# Shaping a nanobody against a DUF3768 protein

How does a binder cover a surface where aromatic and aliphatic side chains lie among acidic groups and exposed backbone? It must bury the nonpolar patches while leaving the polar atoms with partners or access to water. That is the problem posed by this site, mostly loops and strands, on a DUF3768 domain-containing protein from candidate phyla bacteria.

Target sequence: MNEVAEKVAKRNDEFRKVETMSLTRGIFEFRDTLGLIRAIRSYNRFNEDNDPHGEHDFGKLTWENQTVFWKIDYYDPSFEMWCDPLHPECERVLTVMLAEEY

Starting nanobody (VHH): EVQLLESGGGEVQPGGSLRLSCAASGFTVRSDFMSWYRQAPGKQREWVSTITPSGRTHYAESVKGRFTISRDNAKNTLYLQMSSLRAEDTAVYYCATVDLSRILGGGLPYKYWGQGTLVTVKP

Modelled complex:
């Protein structure tokens, strides 16, 4: 399981660093949304308390005095079901949201 | 005001080809996951193909090698090139896109659908 989690985390880190993020309505109200996106791309504050499975699929930060969550979800290409994150056809969606939108 | 309008359906002989089009408005096809589905008489709607914003393509096993999904970003249009058509491909074909702004709480995203275009492959 540790090696599986490390593979998932590696794919999630690679995805987060380059791919398009889905932003909720509250995120568009920040003055510096591009800066927030860059902070999420470089996010590395994972530990056993906040990432107990070591998959790097969720994070929390403060931006412009608001608590922001981001998460990665896994979908099959039809968007009808959850997909195994190591499956070759898994499509990831990274969503950025305010804590009150979660 | 998302709108999707399919066209290009018709009757075709087995082994023939058709190209379906889906004209999109109210959003940019380049920026969204775009999909084709089909519904044969008396059956549930089934997924056919998806193209992602990055250009990755996916196909249902029943159409792999025969169908090609593509898009023309300048025309804001999605395509499905169908070749080697068979009787089981007879269906109403729908294009669809997802609203990823509604994935809060980990649920499935809301989908927008076109009205469909009929493809009939003669016996």
């Amino acid at each position: 399981m540790n090696e599986v989690a490390e593979k998932v985390a590696k794919r999630n880190d690679e995805f987060r660093k380059v791919e398009t993020m889905s932003l909720t309505r509250g995120i568009f109200e920040f003055r510096d949304t591009l800066g927030l996106i860059r902070a999420i791309r470089s996010y590395n504050r994972f530990n056993e308390d906040n990432d107990p499975h070591g998959e790097h699929d969720f994070g929390k930060l403060t931006w412009e005095n608001q608590t922001v969550f981001w998460k990665i979800d896994y979908y099959d290409p039809s968007f009808e079901m959850w997909c195994d994150p190591l499956h070759p056809e898994c499509e990831r969606v990274l969503t950025v949201m305010l804590a009150e939108e979660y | 005001e998302v709108q999707l309008l399919e066209s290009g359906g018709g009757e075709v002989q087995p082994g023939g080809s058709l190209r379906l089009s889906c004209a999109a408005s109210g959003f940019t096809v380049r920026s969204d996951f775009m999909s084709w589905y089909r519904q044969a008489p008396g059956k549930q709607r089934e997924w056919v193909s998806t193209i992602t914003p990055s250009g990755r393509t996916h196909y249902a096993e029943s159409v792999k090698g025969r169908f090609t999904i593509s898009r023309d970003n300048a025309k804001n249009t999605l395509y499905l090139q169908m070749s080697s058509l068979r009787a089981e491909d007879t269906a109403v074909y729908y294009c669809a896109t997802v609203d990823l702004s509604r994935i809060l709480g980990g649920g499935l995203p809301y989908k927008y659908w076109g009205q469909g275009t009929l493809v009939t492959v003669k016996p």

All structures and outcomes here are computed predictions, not laboratory measurements. Residues are numbered sequentially along each chain, not by an antibody scheme, and belong to the binder unless marked as the target's. Each candidate is built on and compared with the baseline, the best design so far.

## L100P

In CDR3, L100 rests against target V93. Replacing it with proline is predicted to be tolerated, with no clear gain, so the baseline stays. P100 keeps that contact, and neighboring S101 now meets target T24. The compact ring apparently covers this spot about as well as leucine.

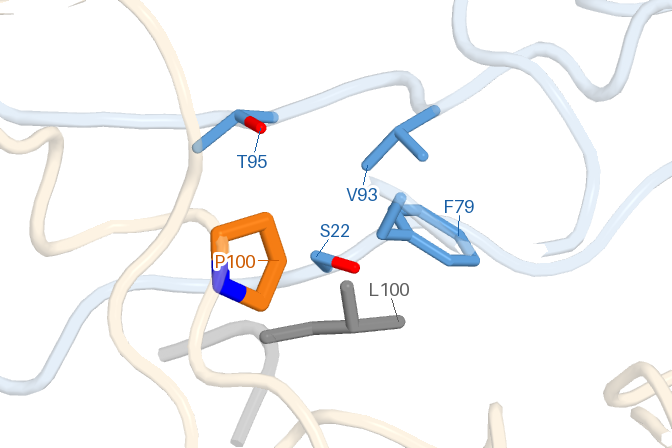
L100P beside target S22, F79, V93 and T95, with the old side chain in gray, the new one in orange and target residues in blue. Here and below, any dashes link polar atoms that lie close in one sampled model; a bond that most other predictions lack is treated as absent in the text.

## D32N

D32 in CDR1 has no lasting contact with the target, and this candidate turns its carboxylate into an amide. Computed binding goes up, and N32 enters the baseline. The asparagine makes no lasting contact either, so contacts do not explain the gain. Removing a negative charge may ease the approach to an acidic site.

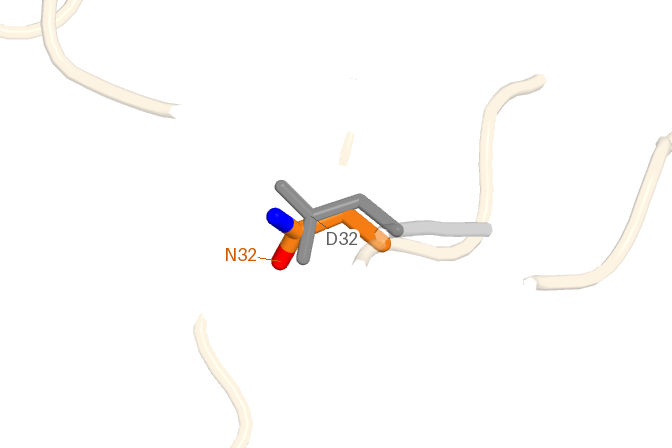
D32N, with no target residue near enough to be drawn.

## S101L

Leucine replaces S101, a CDR3 residue with no steady partner in the baseline. The substitution is predicted to be advantageous and is carried forward. L101 lies against target loop residues S22, L23 and T24, probably burying surface that the short, polar serine leaves open.

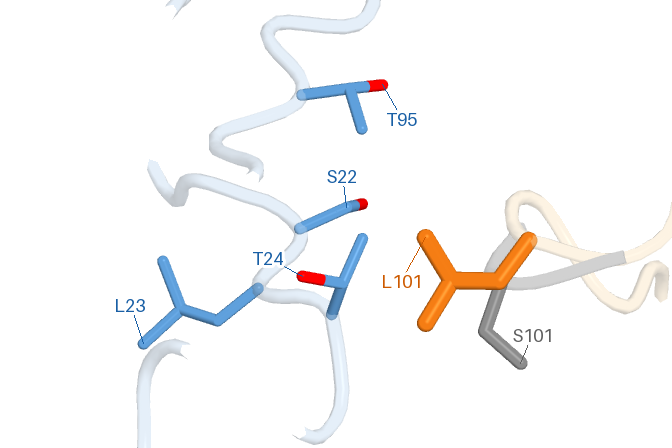
S101L with target S22, L23, T24 and T95.

## R30S

R30, in CDR1, does not engage the target and here becomes serine. Computed binding is essentially unchanged, and the baseline keeps arginine. S30 also finds no partner, which suggests that neither length nor positive charge matters much at this position.

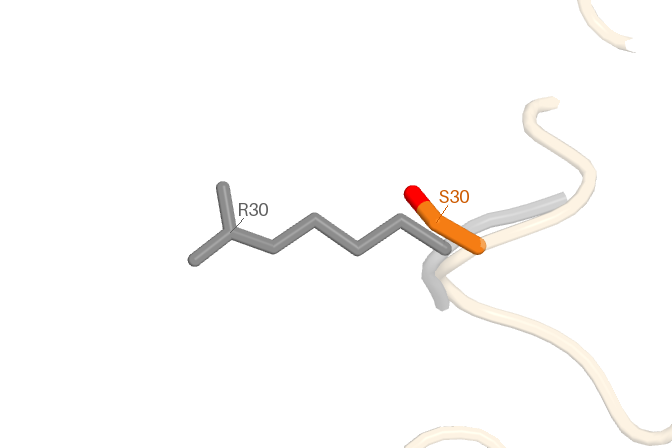
R30S, with no target residue close enough to show.

## F33Y and L101S

F33 in CDR1 touches target F79, E91 and V93, while L101 covers target S22, L23 and T24. Changing them to tyrosine and serine, respectively, is predicted to be severely damaging, and neither change is kept.

Y33 hydrogen bonds to the backbone of target R92 and retains target F79 and E91, but loses target V93. S101 has no steady contact, and L108 comes away from target Y75. Undoing S101L probably accounts for some of the loss, but the tyrosine's share cannot be separated.

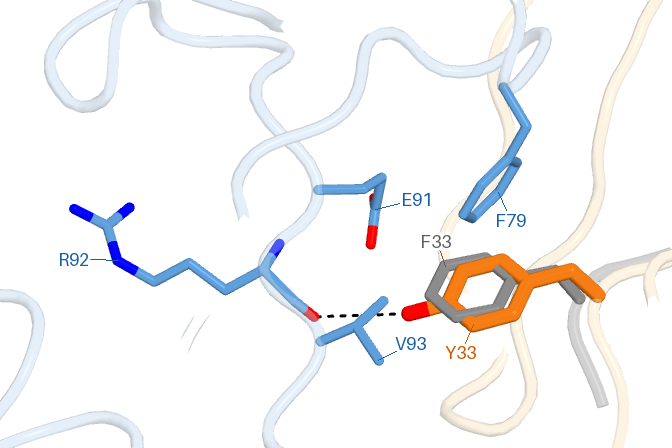
F33Y with target F79, E91, R92 and V93.

## G107W and P109T

This candidate places tryptophan at G107, which only grazes target Y75, and threonine at P109, which sits against target Y75 and F79. Computed binding goes down sharply, so the baseline stands.

W107 finds no steady partner, and T109 merely brushes the two rings. Elsewhere in CDR3, L100 loses target F79 and L101 loses target S22 and L23. Glycine permits unusual backbone angles and proline restricts them, so the pair may set the loop's shape, though neither substitution is tested alone.

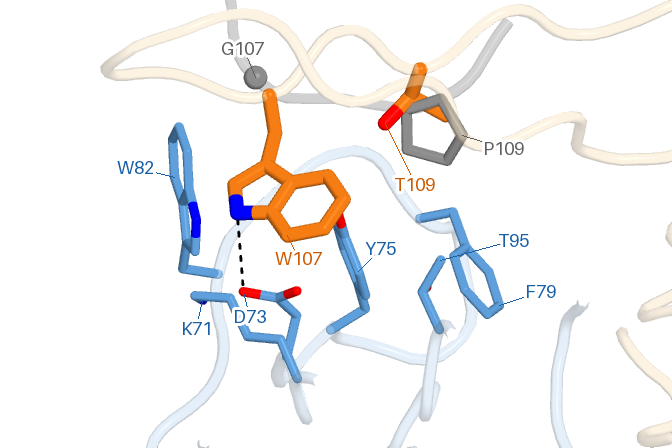
G107W and P109T with target K71, D73, Y75, F79, W82 and T95.

## L101E

Glutamate takes the place of L101, which contacts target S22, L23 and T24. The result is computed to be strongly unfavorable, and leucine stays. E101 holds none of those contacts. As with serine, a polar group seems a poor match for this patch, and a carboxylate is especially costly to remove from water.

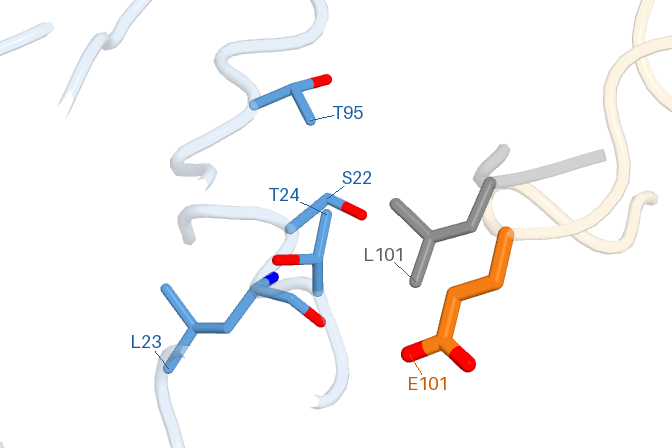
L101E with target S22, L23, T24 and T95.

## S31L

S31 in CDR1 makes no stable contact with the target. Leucine here is predicted to be tolerated but brings no benefit, and it is not adopted. L31 likewise has no partner, and added nonpolar surface presumably helps only where there is something to cover.

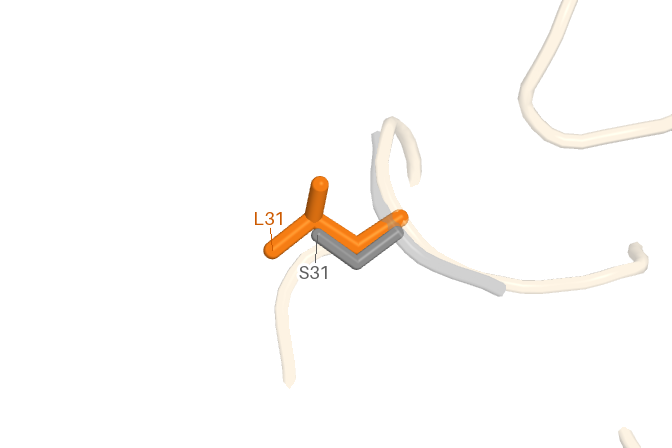
S31L, with no target residue within drawing range.

## I103W

I103 in CDR3 lightly touches target Y75 and is enlarged to tryptophan. Computed binding goes down, so isoleucine remains. W103 presses against target D73. A bulky ring may crowd this edge of the site or screen the carboxylate from water, so a new contact need not be a useful one.

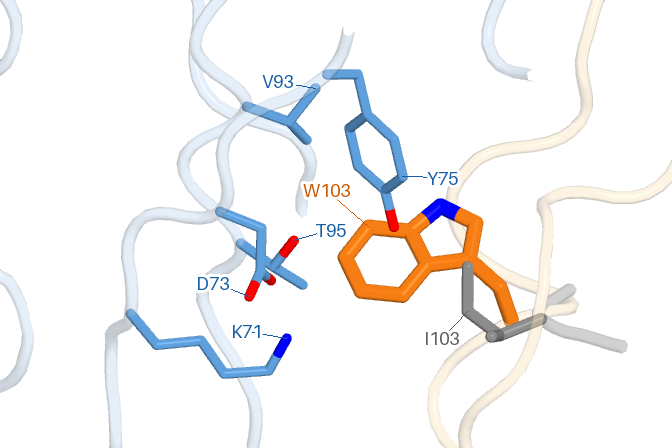
I103W with target K71, D73, Y75, V93 and T95.

## V98L

Near the start of CDR3, V98 meets target F79. Lengthening it to leucine is computed to be unfavorable, and the baseline keeps valine.

L98 still meets that ring, but L100 no longer does, and T50 loses its packing against target P77. The hydrogen bond from K111 shifts from the backbone of target S78 to that of target F79. The extra carbon appears to disturb a closely fitted cluster.

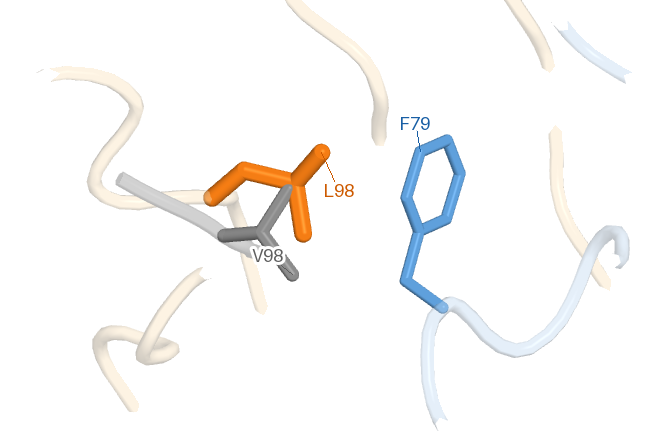
V98L with target F79.

## R56L and L108F

R56 in CDR2 forms salt bridges with target E19 and E91, and L108 in CDR3 lies against target Y75, E80 and M81. They become leucine and phenylalanine, respectively. Together the substitutions are predicted to be damaging, and both are dropped.

L56 only skims target E91, while F108 keeps the old contacts and adds target W82. Packing also disappears between F33 and target V93, H58 and target E91, and K111 and target F79. The lost salt bridges are a plausible cause, but the pair does not isolate them.

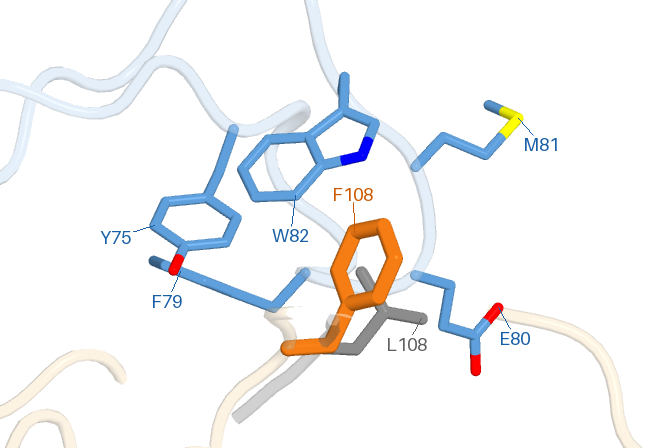
L108F with target Y75, F79, E80, M81 and W82.

## H58Y

H58 in CDR2 nestles against target P77, E89 and E91 and hydrogen bonds to the last of these. With tyrosine in its place, computed binding goes down steeply, and histidine is retained.

Y58 makes the same contacts, so these do not explain the drop. However, F33 loses target V93, and framework K64 loses its salt bridge to target E89. The longer ring may push neighboring parts of the interface apart.

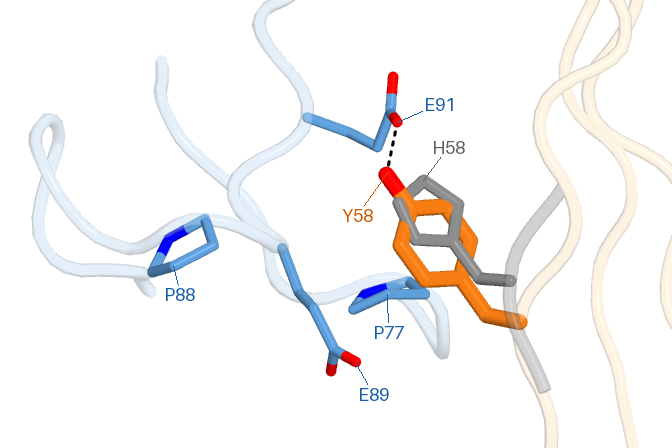
H58Y with target P77, P88, E89 and E91.

## F33H

Histidine now replaces F33, the CDR1 ring against target F79, E91 and V93. This candidate is computed to be unfavorable and is set aside. H33 reaches only target F79. Both histidine and tyrosine lose target V93 in their candidates, suggesting that the position suits phenylalanine's size and nonpolar character.

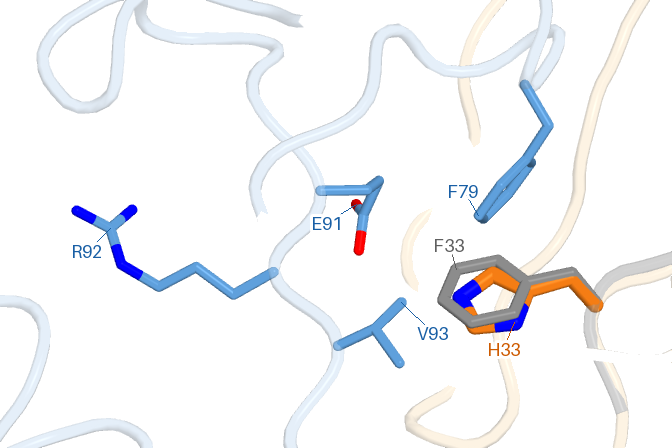
F33H with target F79, E91, R92 and V93.

## K111N

K111 in CDR3 hydrogen bonds to the backbone of target S78, lies along target F79 and forms a salt bridge with target E80. Asparagine here is predicted to be damaging, so lysine stays. N111 retains just a glancing contact with target S78. The short, neutral amide probably lacks the reach and charge that lysine uses in this baseline.

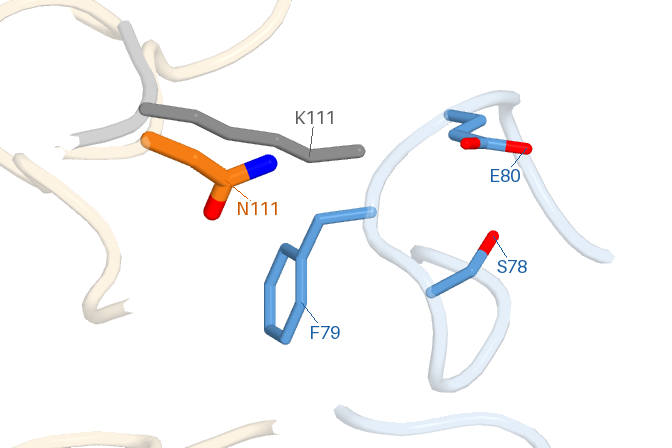
K111N with target S78, F79 and E80.

## T50I

T50 in CDR2 both touches target P77 and hydrogen bonds to its backbone. When it becomes isoleucine, computed binding goes down, and the baseline holds. I50 contacts target P77 and F79 but has no hydroxyl to donate a hydrogen bond. The added packing apparently fails to repay that loss.

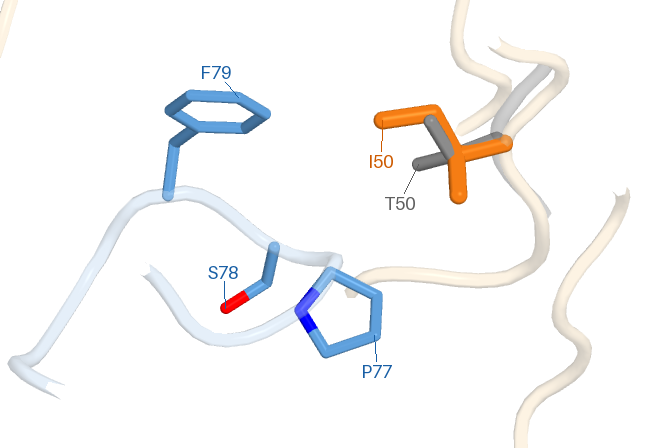
T50I with target P77, S78 and F79.

## T52S and L100P

T52 in CDR2, which rests on target E91, becomes serine, while L100, now against target F79 and V93, becomes proline. The combination is computed to be favorable and forms the new baseline.

S52 scarcely reaches target E91, P100 contacts target S22 and V93, and L101 extends to target T95. The salt bridges from K64 to target E89 and from K111 to target E80 are lost. Proline alone was neutral before N32 and L101 were present, so it may help by positioning L101, or the gain may come from T52S.

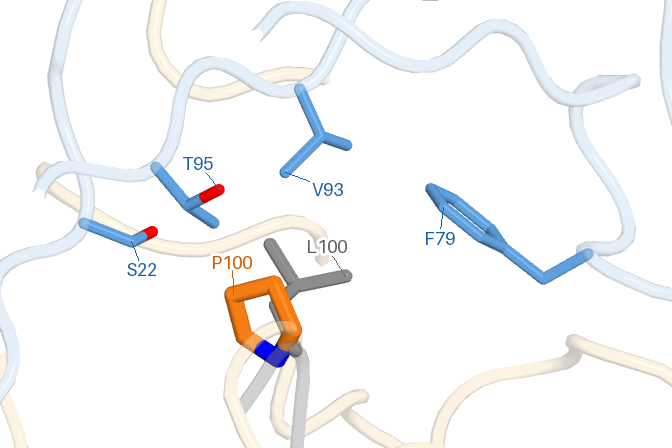
L100P with target S22, F79, V93 and T95.

## I103N

I103, still in marginal contact with target Y75, changes to asparagine. Computed binding stays about level, and the substitution is not carried forward. N103 has no steady partner, and P100 loses target S22. Taken with the tryptophan result, this suggests a position that contributes little but can object to bulk.

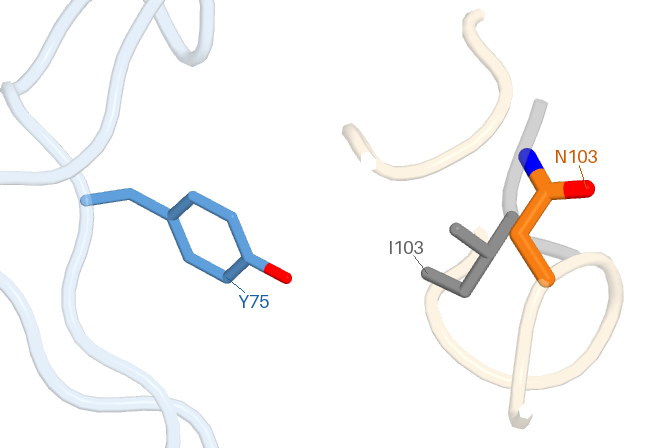
I103N with target Y75.

## K111H

In the current baseline, K111 bonds to the backbone of target S78 and touches target F79. Histidine is predicted to be tolerated, leaving the baseline as it is. H111 preserves both interactions, although P100 loses target S22. With the salt bridge already absent, a full positive charge seems unnecessary.

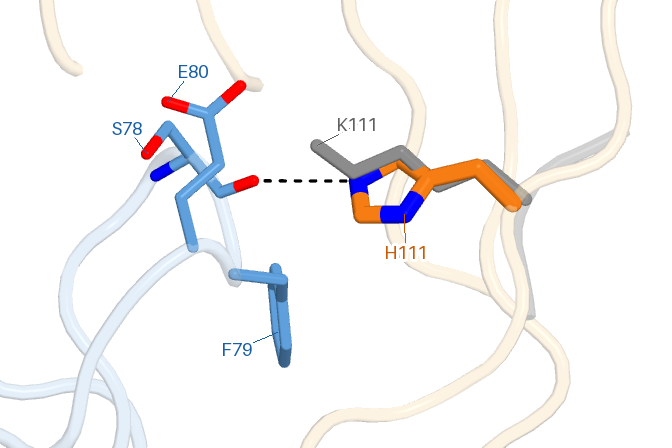
K111H with target S78, F79 and E80.

## K111L

The same lysine, with its contacts to target S78 and F79, is exchanged for leucine. Computed binding hardly moves, and K111 remains. L111 has no hydrogen bond to the target and only brushes target F79, so even these interactions appear dispensable here. The earlier cost of asparagine may reflect a baseline that still had the salt bridge to lose.

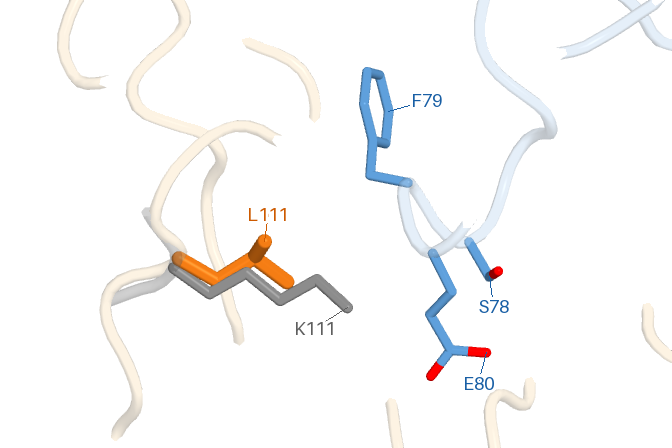
K111L with target S78, F79 and E80.

## What the predictions favor

The best design in the series carries D32N, T52S, L100P and S101L. Its predicted binding is far better than that of the start, and its interface is modelled with confidence.

Final sequence: EVQLLESGGGEVQPGGSLRLSCAASGFTVRSNFMSWYRQAPGKQREWVSTISPSGRTHYAESVKGRFTISRDNAKNTLYLQMSSLRAEDTAVYYCATVDPLRILGGGLPYKYWGQGTLVTVKP

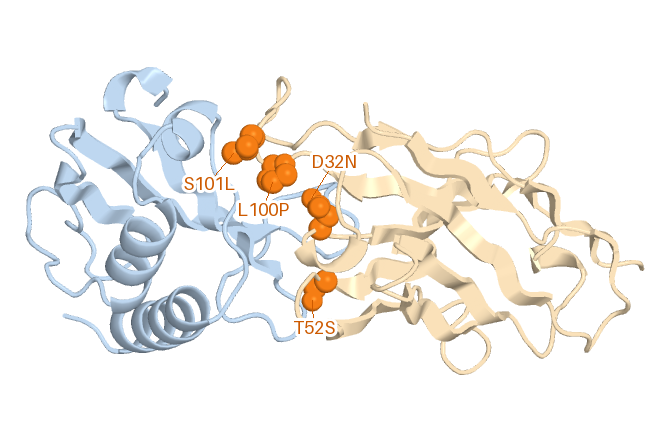
The final complex, with the target in pale blue, the binder in pale orange and side chains that differ from the start as orange spheres.

The modelled interface centers on the target stretch from Y75 to M81. The predictions favor closely fitted nonpolar groups around it: F33 and V98 against target F79, with L108 and P109 against target Y75. Its backbone takes hydrogen bonds from the T50 hydroxyl and from framework Y37, while framework W47 covers target P77 and S78. Neither of these framework positions is varied in the series.

Beside this core, the predictions favor leucine at binder position 101 to cover target S22 to T24 and T95, with P100 and S52 as a pair. The acidic patch around target E91 is met by histidine at binder position 58 and arginine at 56, although the arginine is never tested alone. Binder position 32 does better as a neutral amide than as an acid. Binder positions 30 and 31 accept the changes tried, as does 111 once its salt bridge is absent.

The predictions argue against polar or charged residues at binder position 101, extra bulk at 58, 98 or 103, a more polar ring at 33, loss of the hydroxyl at 50, and replacing G107 and P109 together. Added nonpolar surface is favored where it covers an open patch, and tends to be disfavored where it disturbs a close fit or displaces a polar partner.